Side-chain substitutions in a minibinder against IscR

The target is the HTH-type transcriptional regulator IscR from Planctomycetia: MIHQKTSQNAIAAMSRLAELYAVRPTCTLSSREIAESRNLPTPIVAKILTILSRAGYVTGSPGPGGGYRLAKKPSLITLKEVMILFERESESMCPFGPGWCGNQEPCPLHETIADMEKRAQKFLTKTTFAAFVKGEPSVPITGCK

We start from this 78-residue minibinder: MPRRNRKGMSGWELFQDYMEEEDEEYFRAFFRAVKKVHRRLKRQGRRRAARRAVLRAKEEWLLLFGKHEEEWEELLRQ

The predicted pose of the binder on its target:
């Protein structure tokens, strides 16, 4: 869940917008600027921002001259809320399918993975994007006139 | 300087440090579970199945994460 690349990319993009909010709350950043700050491909970030905008977490538009900013205070947005938008629903916890471990059900890995997911869920629910506004931005914010 | 000065770290850098530790703990938990399966199958006299289970887990892990190859190789030598 939190270890999935898509979830981490979504948190990376949102964290940059939280940094922007802390410095200049009315300014925007383009998908390219956000992607460069996080070493991500711009198309991936653009897709993420579209989903976040549709869900009401960011405001803005794609394209030339467009930009994005948070639609709410970072303290009002949990990591869980954002991550759930990019989560794939899966009923199987075994990465190799039933029977890999000698035809046992549930898979022996299931309990270990489930325990780790429970701990991750607590962290994601308790942590907001305010965690990213402390200290200085990870890279300078220069894109807002 | 680079790793002792937490006052200069952004929230993003702190989160990345946290996730690095969580990813390592995730590996250790996954690897421990695979080792349990390996030992169980060996105790049952199913040595080839024990080796195949580890090879399958190693292949999937490296495909998804690309890390910890040496730990997998060490287990396969057992």

The site is largely hydrophobic. The binder's first helix runs along helical target residues including A12, F132, F123, M116 and L109, with the charged R38 and R119 alongside. Its second helix meets the target loop carrying F96 and W100. Every structure and binding outcome here is a computed prediction, with no measurement behind it. Each trial modifies the best design so far, the incumbent, and is compared with it.

We begin with Y26N and F30L, in the first helix, and the pair is predicted to bind better. Y26 lay against the target's H3 and M116; N26 keeps M116 and hydrogen-bonds to target R119. F30 rested on the target's F96 and L109, which the smaller leucine only grazes. The new hydrogen bond may help, but we cannot divide the credit. Both substitutions carry forward.

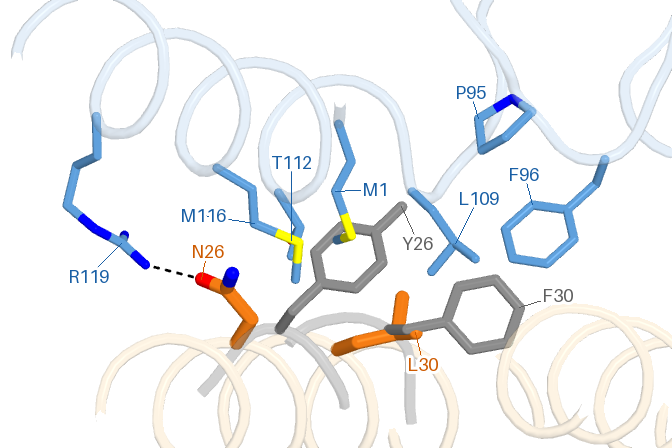
Y26N and F30L near target F96, L109, M116 and R119, with old side chains gray, new ones orange and target residues blue. Here and below, any dashes link polar atoms that lie close in one sampled model; some don't hold up in repeat predictions, and the text doesn't count them.

Next is A29E, which leaves predicted binding about the same. Alanine only brushes the target's T112 and M116, while glutamate reaches target R119 for a salt bridge. The attraction may simply offset the cost of stripping water from the charges. We keep alanine.

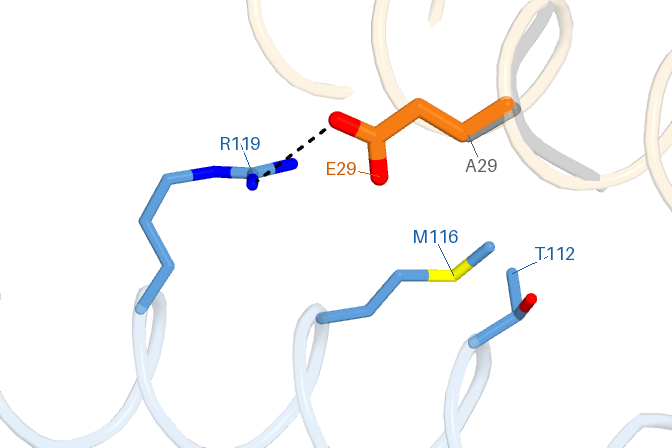
A29E beside target T112, M116 and R119.

With N26L, the design is predicted to bind worse. Leucine still touches target M116 but cannot hydrogen-bond to R119. Since the two side chains are similar in size, this suggests that the amide matters, although contacts also shift elsewhere. N26 stays.

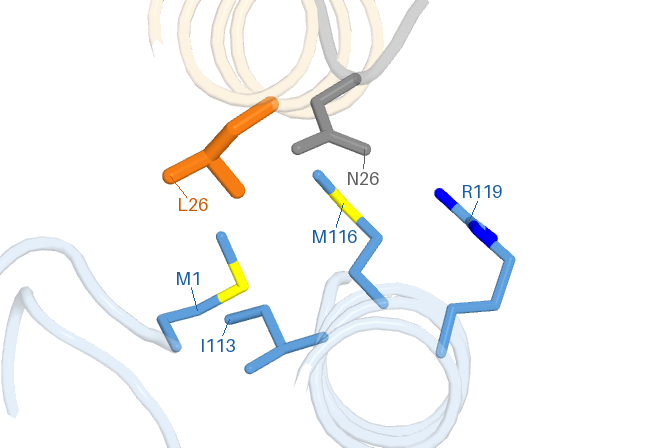
N26L with target I113, M116 and R119.

In the second helix, F65W is predicted to bind much as the incumbent does. Either ring lies against target M1, so the larger one finds no new partner and is not adopted.

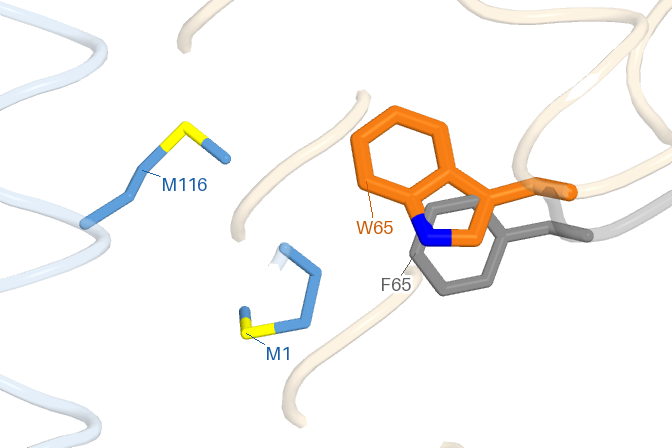
F65W near target M1 and M116.

Now take W12Q and R56M together: this variant is predicted to bind far worse. Early in the first helix, W12 spans the target's A12, S15, R38, F132 and S138. Glutamine hydrogen-bonds to S15 but gives up F132 and S138. In the second helix, M56 preserves contact with target F96 and W100 but loses arginine's hydrogen bond to the F96 backbone. Either loss could matter, and we keep neither substitution.

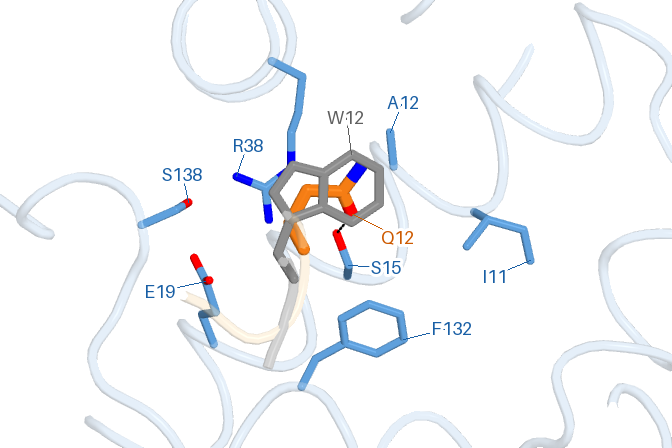
W12Q among target A12, S15, R38, F132 and S138.

W61G makes little difference to predicted binding. Removing this second-helix side chain ends its contact with target M1, while the binder's L41 and R46 pick up target C101 and G102. The ring may contribute little, or those gains may compensate. The incumbent stands.

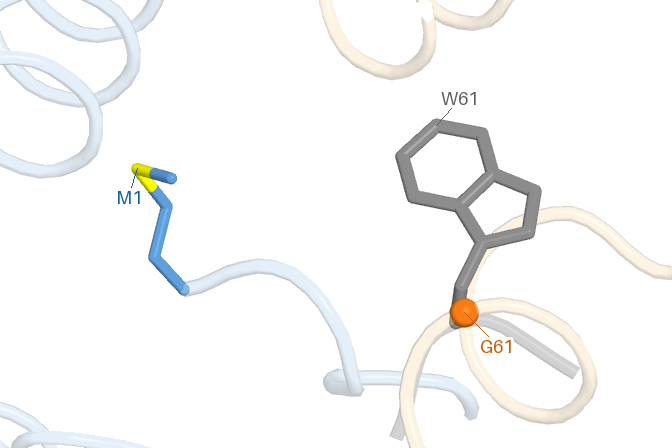
W61G next to target M1.

Back in the first helix, N26I is predicted to bind far worse. Isoleucine touches the target's H3 and M116 but, like leucine, forfeits the hydrogen bond to R119. The contacts do not explain the larger penalty; branching close to the backbone may fit poorly here. We retain asparagine.

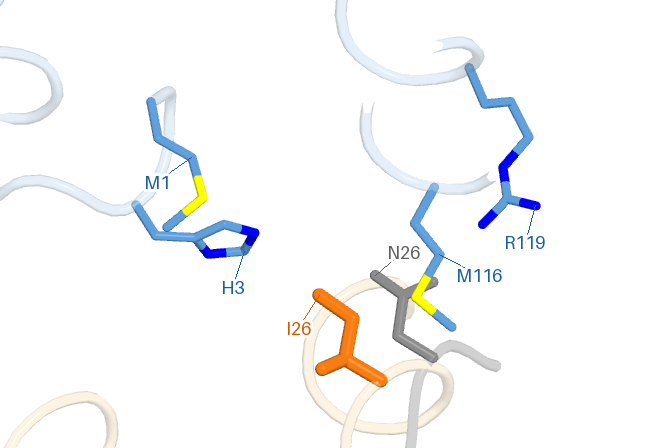
N26I with target H3, M116 and R119.

For L64N, predicted binding is essentially unchanged. This second-helix leucine leans on target H3, which asparagine hardly reaches. That contact appears to count for little, and leucine remains.

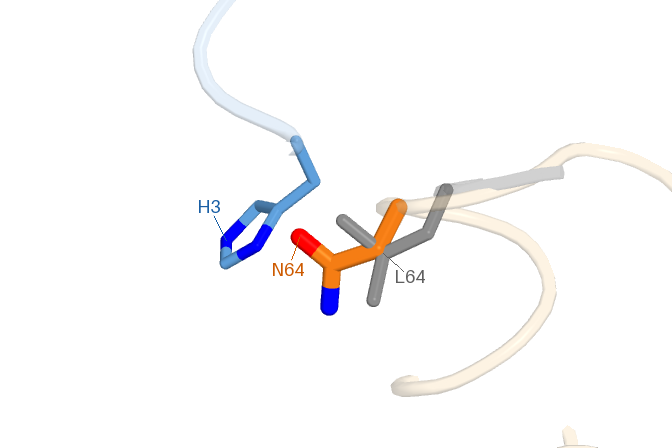
L64N beside target H3.

The Y18M variant is predicted to bind worse. Both side chains reach from the first helix to target F123, so a change of partner is not the explanation. Perhaps a rigid aromatic ring suits that phenylalanine better than a flexible chain does. Y18 stays.

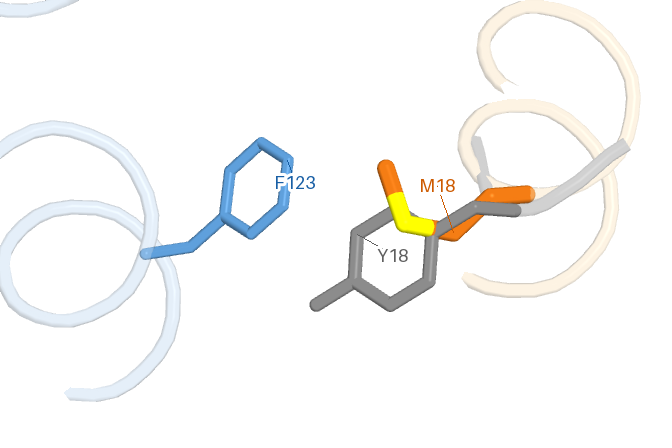
Y18M facing target F123.

In the second helix, E60W is predicted to bind better. Glutamate touched only target F96. Tryptophan instead covers the target's M93, P95 and I113, and hydrogen-bonds to the M93 backbone. An indole seems well matched to this spot, offering a broad nonpolar face and an NH for the loop's carbonyl. This becomes the incumbent.

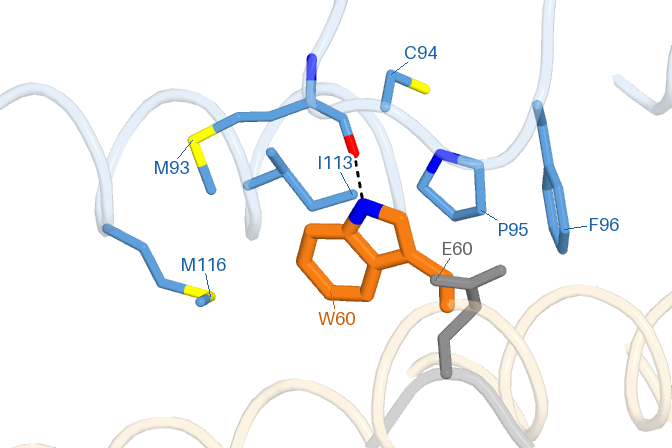
E60W among target M93, P95, F96 and I113.

With W12D, the design is predicted to bind far worse. Of tryptophan's partners on the target, aspartate retains only R38. Even beside an arginine, a short charged group apparently cannot replace a ring reaching across to target A12 and F132. We keep W12.

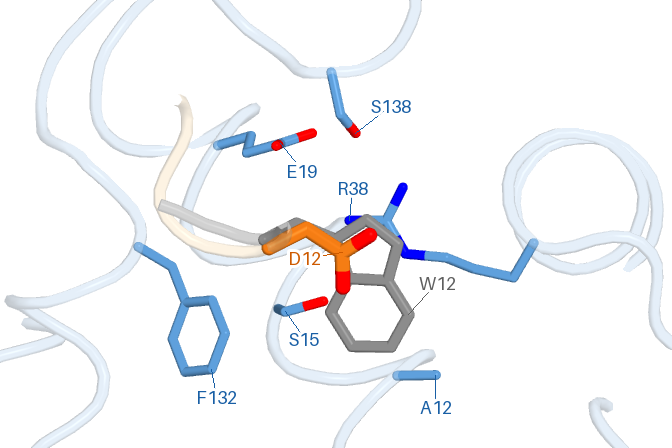
W12D near target A12, R38, F132 and S138.

One helical turn along, F15W is predicted to bind worse. Tryptophan keeps phenylalanine's contacts with target I11, F123 and F132 and adds L79, while binder G11 gains a backbone hydrogen bond to target K134. These gains do not explain the result. The larger ring may crowd this hydrophobic pocket, and F15 remains.

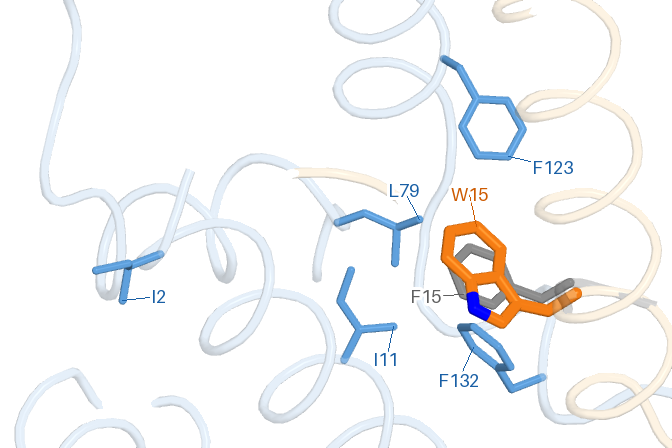
F15W among target I11, L79, F123 and F132.

Pairing W12T with Q44T gives a design predicted to bind worse. Threonine 12 hydrogen-bonds to target E19 and keeps S138, but leaves A12, S15, R38 and F132. Binder position 44, far along the same helix, has no lasting target contact in either form. Lost coverage at position 12 is a plausible cause, though this trial does not isolate it. Both are set aside.

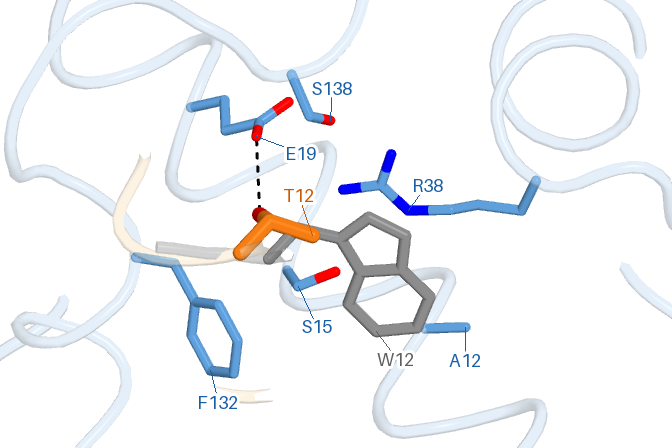
W12T with target E19, R38, F132 and S138.

On its own, W12Q is predicted to bind worse. Glutamine hydrogen-bonds to target S15 and touches R38, but loses A12, F132 and S138, so a polar bond seems a poor exchange for the ring. The steeper drop alongside R56M hints that binder R56 also contributes, though the incumbent has changed in between. W12 stays.

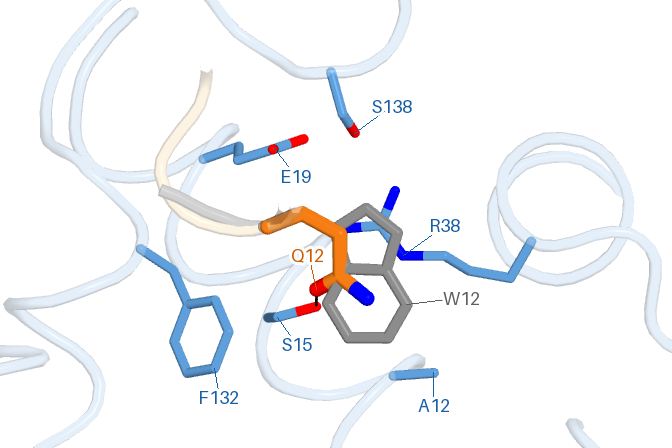
W12Q beside target A12, S15, R38 and F132.

Turning to the second helix, A53F is predicted to bind better. Alanine already meets the target's F96 and W100; phenylalanine keeps both and extends to P108 and L109. It probably fills hydrophobic space between the target's loop and helix that a methyl group leaves open. We carry it forward.

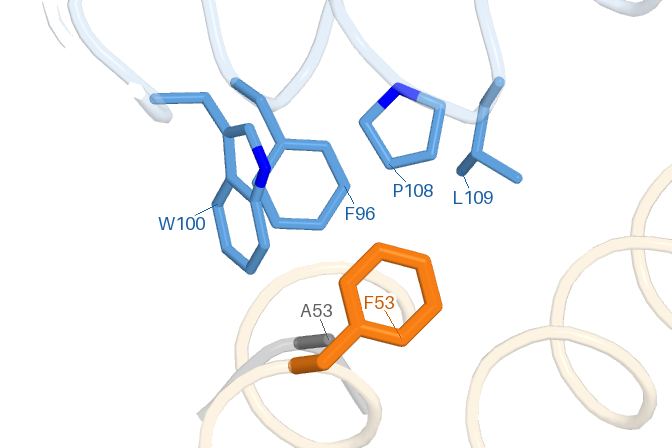
A53F among target F96, W100, P108 and L109.

The W60F variant is predicted to bind worse. Phenylalanine still contacts the target's M93, P95 and I113, but has no donor for the M93 backbone. That points to a role for the indole's hydrogen bond, although ring size may matter too. We keep W60.

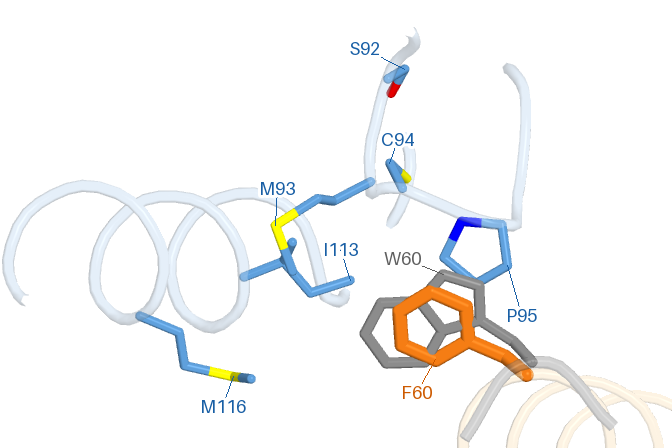
W60F near target M93, P95 and I113.

With F15Y, the design is predicted to bind about equally well. Tyrosine meets the same target residues as phenylalanine: I11, F123 and F132. The pocket seems to tolerate an added hydroxyl more readily than tryptophan's second ring. The incumbent is unchanged.

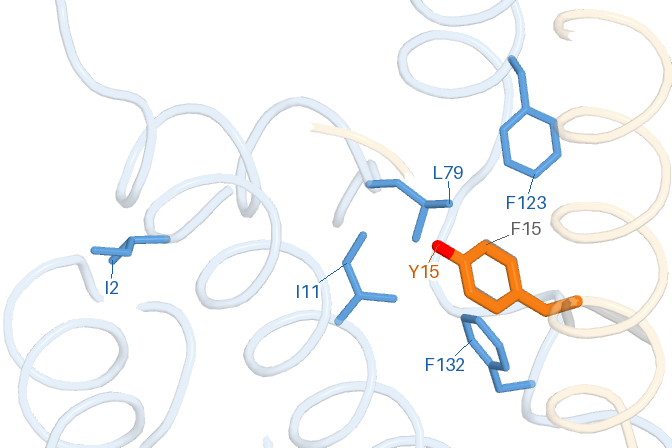
F15Y among target I11, F123 and F132.

The best design overall carries Y26N, F30L, A53F and E60W. Its interface is modelled with confidence, and it is predicted to bind far better than the start: MPRRNRKGMSGWELFQDYMEEEDEENFRALFRAVKKVHRRLKRQGRRRAARRFVLRAKEWWLLLFGKHEEEWEELLRQ

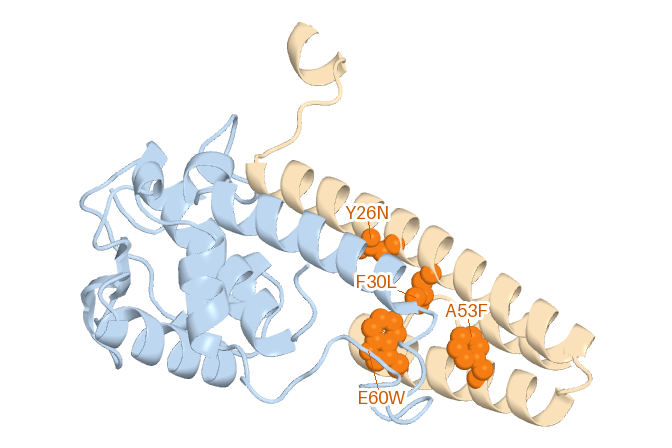
The whole final complex, with the target pale blue, the binder pale orange and side chains that differ from the start as orange spheres.

So what does this target want? On the binder's first helix, the predictions favor aromatic rings: tryptophan at 12 spanning target A12, R38 and F132, phenylalanine or tyrosine at 15 against target I11, F123 and F132, and tyrosine at 18 on target F123. At binder position 26 they favor asparagine, which can hydrogen-bond to target R119. Leucine at 30 accompanies it but is never tested alone.

On the second helix, they favor phenylalanine at 53, reaching from target F96 and W100 to L109, and tryptophan at 60, combining nonpolar contact with a bond to the target's M93 backbone. Binder R56, which also bonds to that loop's backbone, is worth keeping on weaker evidence. Positions 29, 61, 64 and 65 tolerate the substitutions tried without benefiting.

The predictions argue against smaller polar residues at binder position 12, tryptophan at 15, methionine at 18, aliphatic residues at 26 and a ring without a hydrogen-bond donor at 60. They favor added bulk where the target seems to have hydrophobic room for it, and an extra contact alone is no guarantee of improvement.